# Mutating a nanobody against a RelE/ParE family toxin

Target, a type II toxin-antitoxin system RelE/ParE family toxin (possibly one domain of it): MNQITFTRRALRDIKKLSLESQHRTELTIDALFDDVRAGDSLHGKWEGYWKLRAGDYRIIYLIKDESHVEIQYVRHRRKAYQRR

Starting nanobody, numbered sequentially along the chain: EVQLVESGGGLVQPGGSLRLSCAASGVTSLADAMGWFRQAPGKGREFVATHEDYLGDYRTNYADSVKGRFTISRDNAGNSVYLQMNSLRAEDTAVYYCLFASYSLYRGTVKYQYWGQGTQVTVSS

This is the structural model for those sequences.
Amino acid sequence: MNQITFTRRALRDIKKLSLESQHRTELTIDALFDDVRAGDSLHGKWEGYWKLRAGDYRIIYLIKDESHVEIQYVRHRRKAYQRR
Amino acid sequence: EVQLVESGGGLVQPGGSLRLSCAASGVTSLADAMGWFRQAPGKGREFVATHEDYLGDYRTNYADSVKGRFTISRDNAGNSVYLQMNSLRAEDTAVYYCLFASYSLYRGTVKYQYWGQGTQVTVSS
């Protein structure tokens, strides 16, 4: 199983979510146990970052190495990155 | 694979100190506990101390028999837990086991738990 770590910001972001959103977020993050690339890679000024989708929220993470990811923050999709 | 690697046990005189360490690998959780249990010869495993973490907040708990003498702490990354054992007594002689337990945020139920192999602490003259 891969290692998943959390920044203090990520913990604060998750703490603010509803219980239902916390549950969905936790289950979505659990996909990274099997595959550090389970999310989508980001581009532009977000180059090197990855995201997972949990309902209306986006989970932004970095791949630290082949078996370790770090969750950076969780934000509503309208605020997580620049819109097109 | 999840592994708990314990260290720091040994032989010490009464009144002495030891520091136990437990490093977890392959574990992750938004809500979890790491801690220590011990088992003396011919006895059951007993609770010693826990460091419980929930979304960045924490709480420590101690068995009455060790309060004021033992201190549990956890590193910033949350992957290692330590037990500082001061003023050791003969009755502290036991195999000390590290525990990791992960809890669901939503239900608070145990998702999984793991035990270390144990490290021997012997307090003897």

All structures and mutation effects here came from computational prediction, not from measurement.

1. The first template was the starting nanobody, and its first variant was T28V+Y103F+Y106K. In CDR1, T28 had hydrogen-bonded to the backbone of target I4. In CDR3, Y103 had grazed target E26 and Y106 had rested against target H23. Predicted affinity fell below the template's. The variant had no reliable placement on the target. Valine lacks threonine's hydroxyl, a plausible cost, but the three mutations could not be separated.

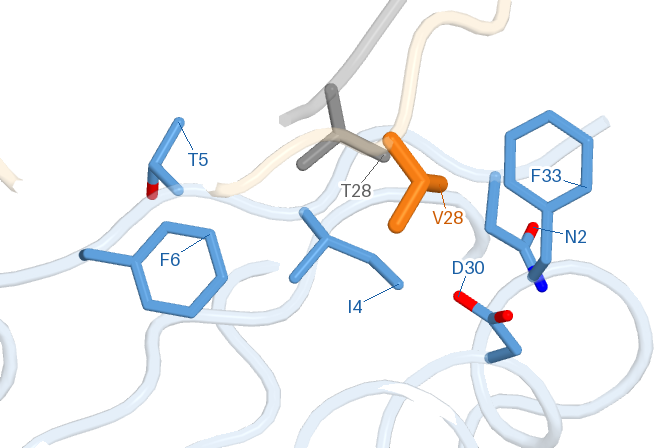
T28V near target I4, F6 and F33, with the old side chain gray, the new one orange and target residues blue. Only one of the repeated predictions is pictured each time, with dashes for its possible hydrogen bonds; the text goes by what most predictions agree on, which may be fewer bonds.

2. T28P+G56N+L105P replaced the hydrogen-bonding T28, a CDR2 glycine that brushed target L11, and CDR3's L105, which met target E26 through both its side chain and a backbone hydrogen bond. The expectation was weaker binding. No dependable pose emerged. Proline restricts the backbone and has no amide hydrogen to donate, so either loop may have suffered.

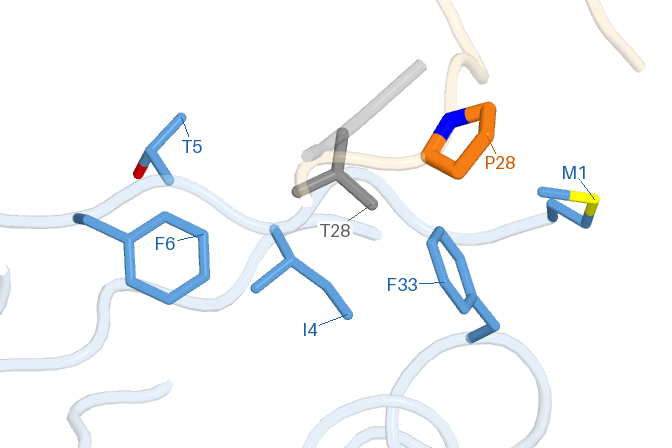
T28P overlaid on the template's pose, near target I4, F6 and F33.

3. L30W+Y106P changed CDR1's L30, which lay against target F6 and E26, and removed the tyrosine beside target H23. The prediction flagged a possible affinity loss. The complex could not be modelled with confidence. Tryptophan may have been too bulky, or proline may have distorted CDR3.

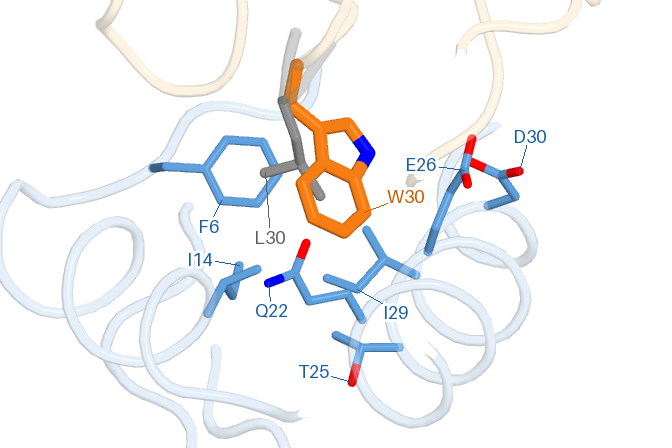
L30W near target F6, I14, E26 and I29.

4. S104R+L105F altered neighbors in CDR3, where S104 had only skimmed target E26 and L105 had pressed against it. This variant was predicted to bind more loosely than the template. Its position was uncertain, leaving no way to tell whether arginine could reach the glutamate or phenylalanine could fit.

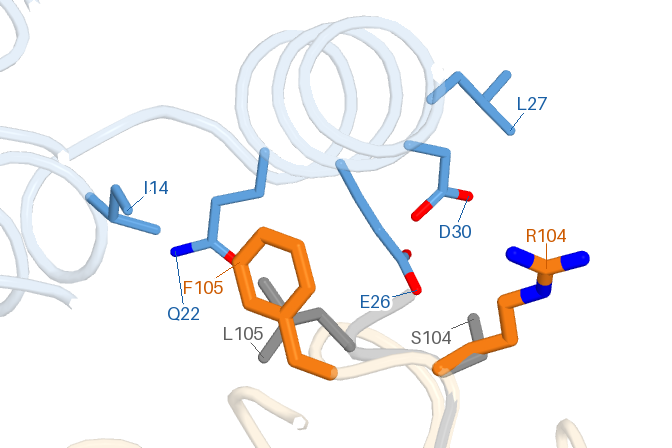
L105F and S104R near target Q22, E26 and D30.

5. L30P+S104G+Y112I replaced the leucine against target F6 and E26, along with two residues that lightly touched the target, S104 at E26 and CDR3's Y112 at F33. Modelled affinity diminished. No clear binding mode remained, and the contacts did not identify a cause.

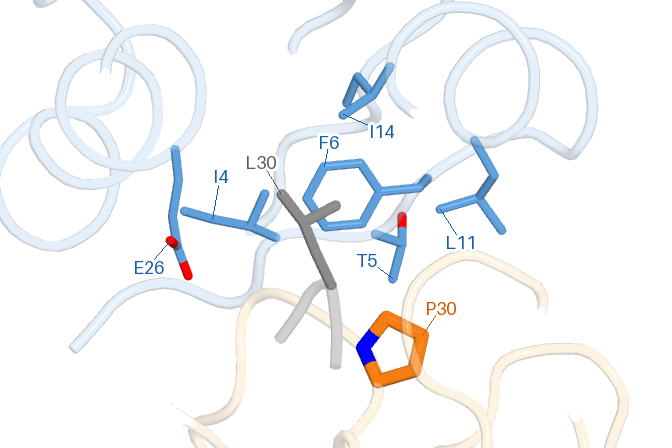
L30P overlaid on the template's pose, near target F6, L11 and E26.

6. S29G+L30F changed two CDR1 residues facing target F6, which S29 had grazed and L30 had leaned on. The best guess from the prediction was weakened binding. The variant found no convincing pose. As in variant 3, an aromatic residue at binder position 30 may have been too large, though glycine could also have loosened the loop.

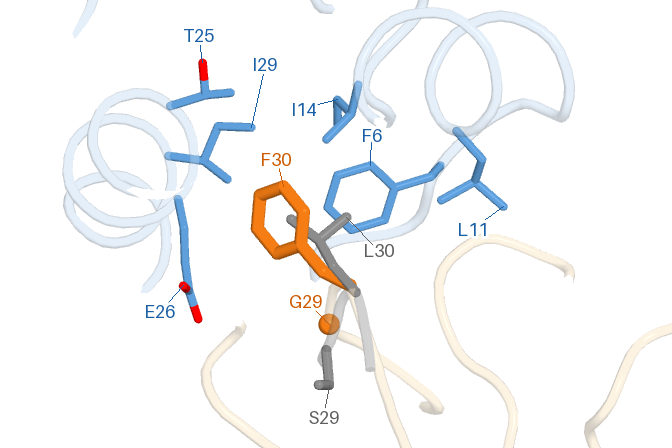
L30F and S29G near target F6, L11 and E26.

7. L55Y+Y103S+Y112F replaced CDR2's L55, which sat against target I14 and K15, and the tyrosines that brushed target E26 and F33. A possible loss of affinity was predicted. No trustworthy complex formed. Leucine suits isoleucine and the hydrocarbon stem of lysine, and tyrosine may have fitted less well, though the other mutations could have contributed.

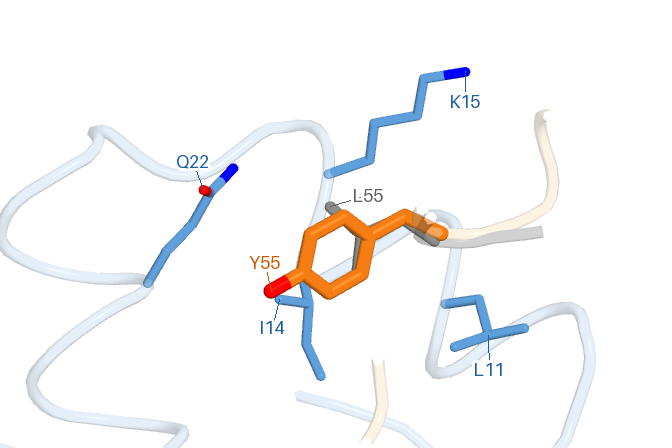
L55Y overlaid on the template's pose, near target L11, I14 and K15.

8. S29A+L55Q+S104D again changed the leucine on target I14 and K15, plus the serines that skimmed target F6 and E26. Looser binding was expected. The placement was unresolved. Glutamine would bring a polar group to a greasy patch, and aspartate a negative charge near target E26, so either was suspect.

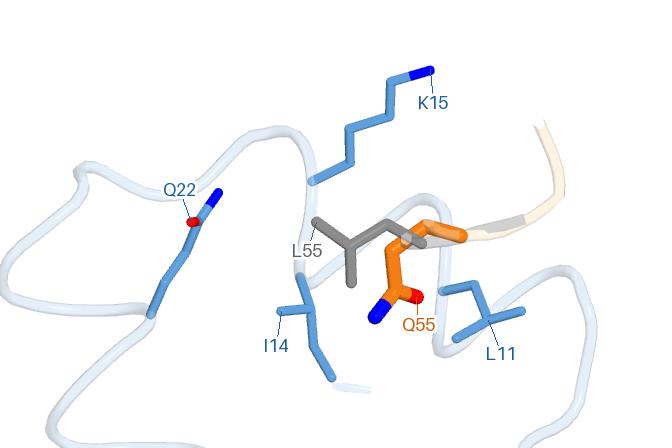
L55Q overlaid on the template's pose, near target I14, K15 and Q22.

9. T28S+S104R changed the threonine bonded to the backbone of target I4 and the serine at the edge of target E26. Predicted affinity improved, and this variant became the template. S28 settled against target F33, while R104 formed salt bridges with target E26 and D30. Positive charge on this acidic helix face was a plausible reason, although S104R had not been enough alongside L105F in variant 4.

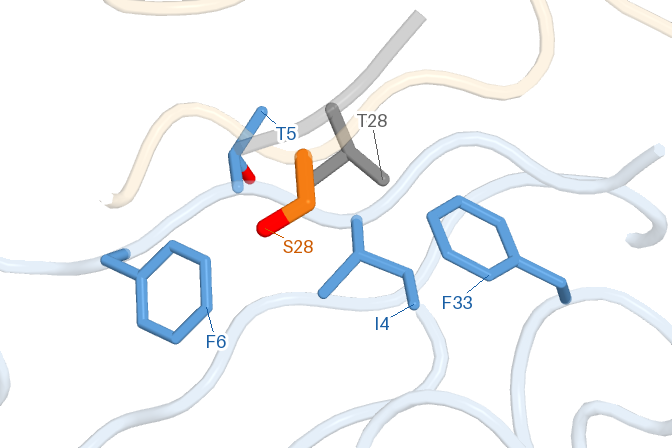
T28S near target I4, F6 and F33.

10. G26W+L105W+Y106G changed a CDR1 glycine that brushed target M1, N2 and F33, the leucine against target Q22 and E26, and the tyrosine on target H23. The expectation was stronger binding, so all three were carried forward. The pose shifted. W105 spread across target F6, I14, Q22, E26 and I29, with backbone hydrogen bonds to H23 and E26. G106 only grazed target L19 and Q22, and binder W26 made no lasting contact. Binder Y54 gained a hydrogen bond to target Q22, R104 reached target H23, and R107 formed a salt bridge with target E20. Binder L30 lost target E26, and binder K111 lost its salt bridge to target D30. The large indole probably filled a hydrophobic hollow, with glycine perhaps making room.

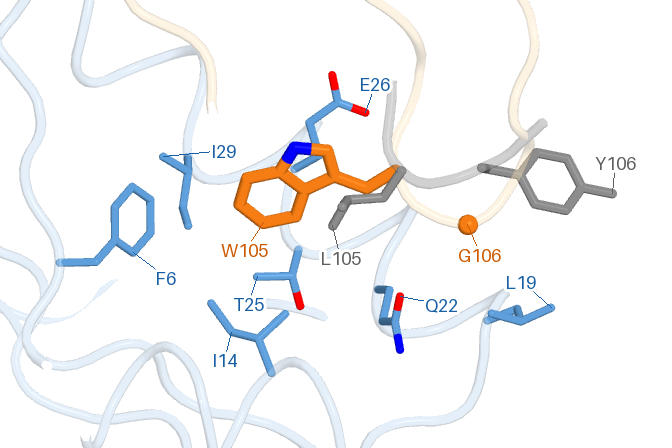
L105W and Y106G near target F6, I14, Q22, E26 and I29.

11. S28R+Y103F changed S28, which had no stable target contact in this template, and Y103, still grazing target E26. The prediction flagged little or no change in affinity, and the template stayed. R28 brushed target F33, and F103 skimmed E26 as before. Both seemed peripheral here, and the tyrosine's hydroxyl appeared dispensable.

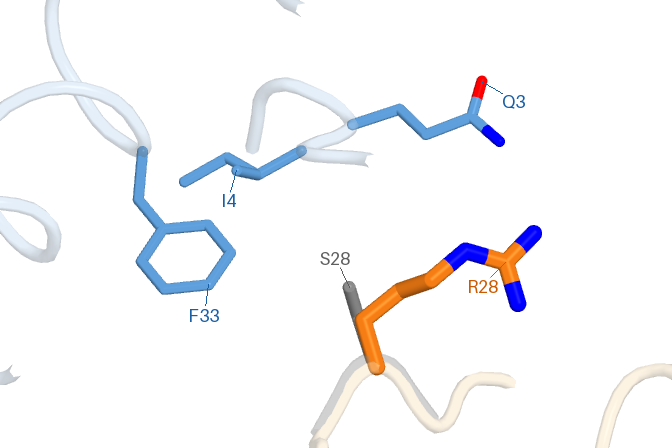
S28R near target Q3, I4 and F33.

12. L55R+Y103N replaced the leucine that lay on target I14 and K15, with a backbone hydrogen bond to K15, and the tyrosine beside target E26. Far looser binding was predicted. No reliable pose survived. Arginine may have been repelled by target K15, or losing the ring at binder position 103 may have unsettled CDR3.

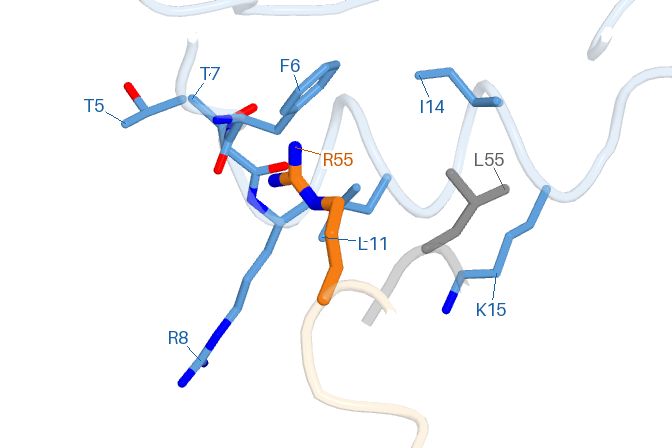
L55R overlaid on the template's pose, near target R8, I14 and K15.

13. L30P+D32N changed two CDR1 residues: L30 rested on target F6, while D32 had no persistent target contact. Modelled affinity rose, making this the new template. P30 lay against target F6 and L11, and N32 remained uninvolved. Binder S28 hydrogen-bonded to the backbone of target I4 and regained F33, while W105 added target T25. Proline may have steadied the loop, but D32N could have helped too. L30P had been part of a losing combination in variant 5, so context evidently mattered.

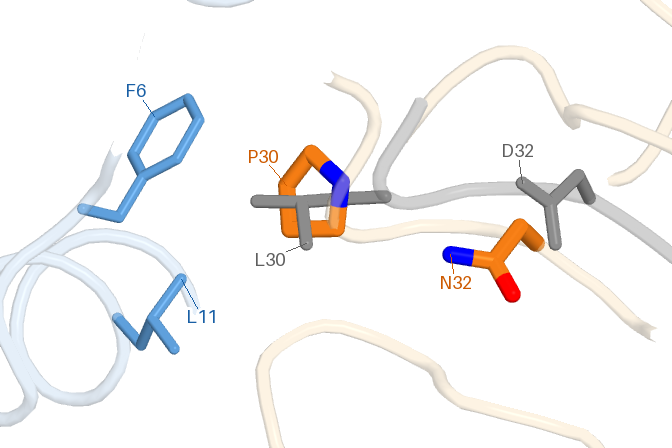
L30P and D32N near target F6 and L11.

14. W105L+G106Y restored the starting residues in place of the tryptophan spanning target F6, I14, Q22, T25, E26 and I29 and the glycine near target L19 and Q22. Much weaker binding was expected. The pose shifted, leaving L105 with only target E26 and Y106 on target H23. Binder S28 lost target F33, R104 lost target H23, and R107 lost its salt bridge to target E20. This reversal supported W105 and G106 as a pair, without dividing the credit between them.

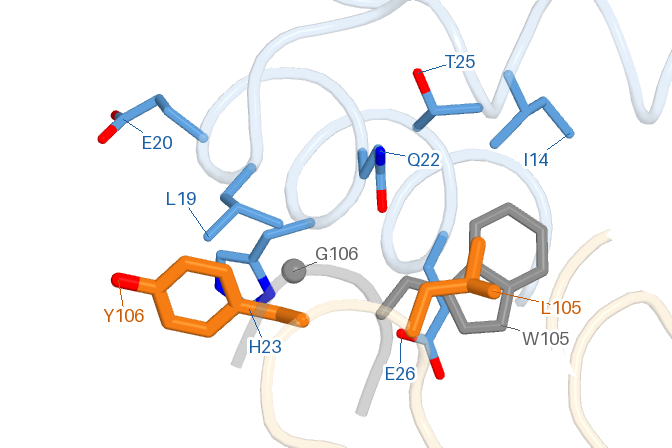
W105L and G106Y near target E20, Q22, H23 and E26.

15. Y103R+W105T+R107N replaced three CDR3 residues: the tyrosine skimming target E26, the broadly engaged tryptophan, and the arginine that paired with target E20 and lay along H23. The prediction flagged a large affinity loss. The variant could not be placed confidently. Threonine probably left the hollow unfilled, and neutral asparagine could not keep a salt bridge.

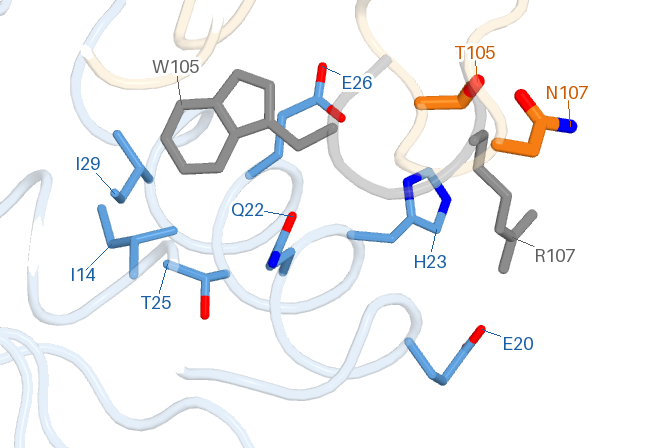
W105T and R107N overlaid on the template's pose, near target E20, H23 and E26.

16. P30E+Y54F changed the proline on target F6 and L11 and the CDR2 tyrosine hydrogen-bonded to target Q22. This variant was predicted to bind much more loosely. E30 still met target F6 and L11, but F54 merely brushed target K15, and binder S28 lost its bond to target I4. Placing a charge against hydrophobic residues and removing a bonding hydroxyl were both plausible costs.

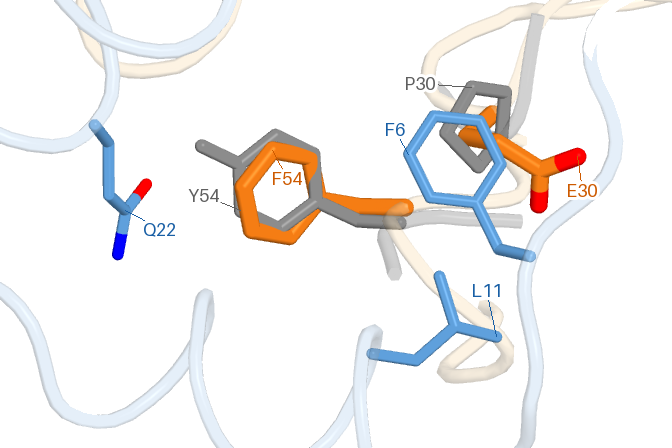
P30E and Y54F near target F6, L11 and Q22.

17. P30L+W105G replaced the proline against target F6 and L11 and the tryptophan that also covered F6. Predicted affinity dropped sharply. No credible pose was found. Leucine at binder position 30 had served in earlier templates, so stripping away the tryptophan's side chain was the likelier cause.

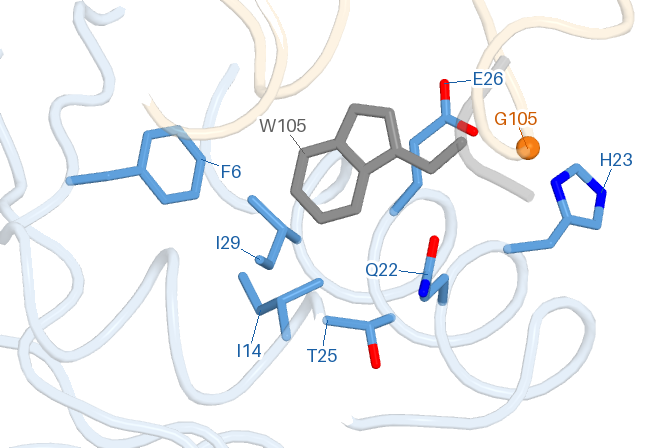
W105G overlaid on the template's pose, near target F6, I14, E26 and I29.

18. R104D+G106L changed the arginine that lay on target H23 and paired with E26, and the glycine near target L19 and Q22. The best guess from the prediction was greatly weakened binding. The placement became uncertain. Aspartate would turn attraction to target E26 into repulsion, and leucine may have crowded the loop.

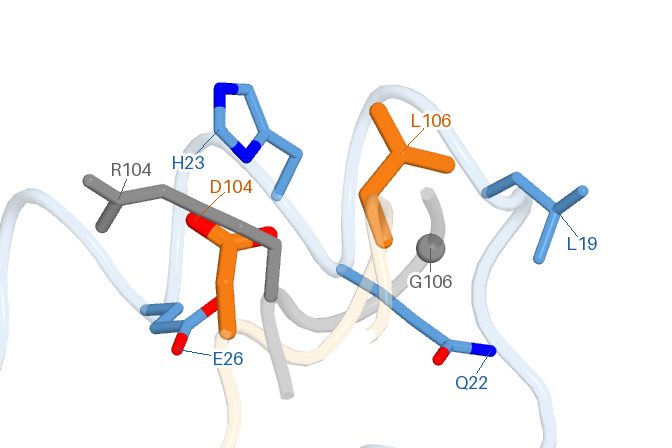
G106L and R104D near target L19, Q22, H23 and E26.

19. S28K+Y103S replaced the serine now bonded to the backbone of target I4 and resting on F33, and the tyrosine grazing target E26. A large loss of affinity was predicted. No dependable complex emerged. Lysine lacks the serine's hydroxyl, but arginine had been tolerated there in an earlier template. Every variant without an aromatic ring at binder position 103 had lost ground, hinting at a structural role, though none isolated it.

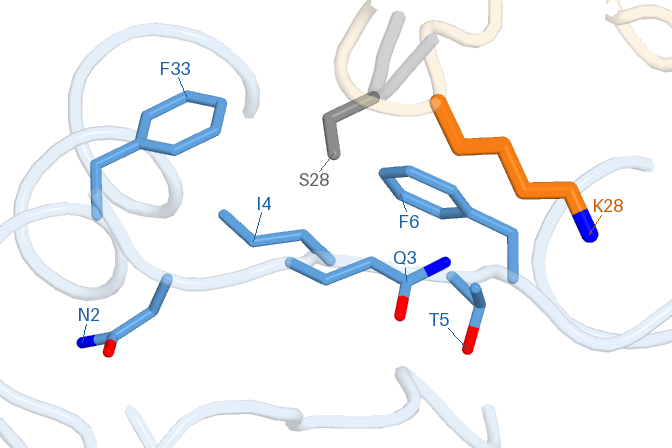
S28K overlaid on the template's pose, near target I4, F6 and F33.

The best design was variant 13, carrying G26W+T28S+L30P+D32N+S104R+L105W+Y106G. It had a confidently modelled interface and was predicted to bind far better than the starting nanobody.

Final sequence: EVQLVESGGGLVQPGGSLRLSCAASWVSSPANAMGWFRQAPGKGREFVATHEDYLGDYRTNYADSVKGRFTISRDNAGNSVYLQMNSLRAEDTAVYYCLFASYRWGRGTVKYQYWGQGTQVTVSS

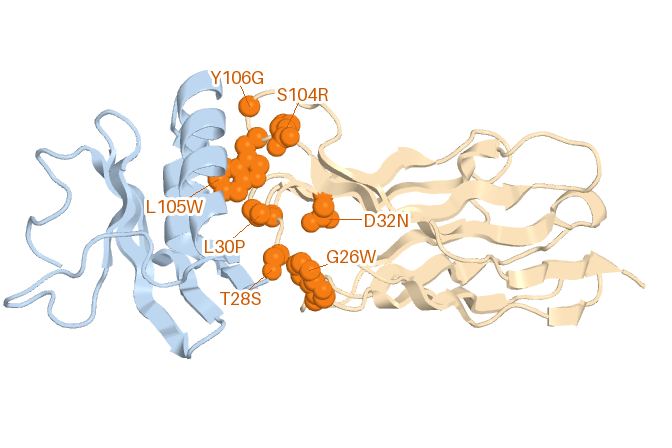
The final complex, with the target pale blue, the binder pale orange and side chains that differ from the start as orange spheres.

Against this target, the predictions favored a large aromatic residue at binder position 105, paired with glycine at 106, covering the surface around target F6, I14, T25 and I29. They favored positive charge facing the acidic helix, with binder R104 at target E26, R107 at E20, and K111 at E26 and D30. In CDR2, the favored design kept Y54's hydroxyl for target Q22, hydrophobic L55 for target L11, I14 and K15, and acidic D57 for K15. In CDR1, it used compact residues, with S28 at target I4 and F33 and P30 at target F6 and L11.

The predictions disfavored shrinking binder residue 105, enlarging 106 beside the tryptophan, acids at 104 or 30, aromatics at 30, polar or bulkier replacements at 55, and losing the ring at 103. Because every variant combined mutations, these preferences remained inferences, best supported for the W105 and G106 pair.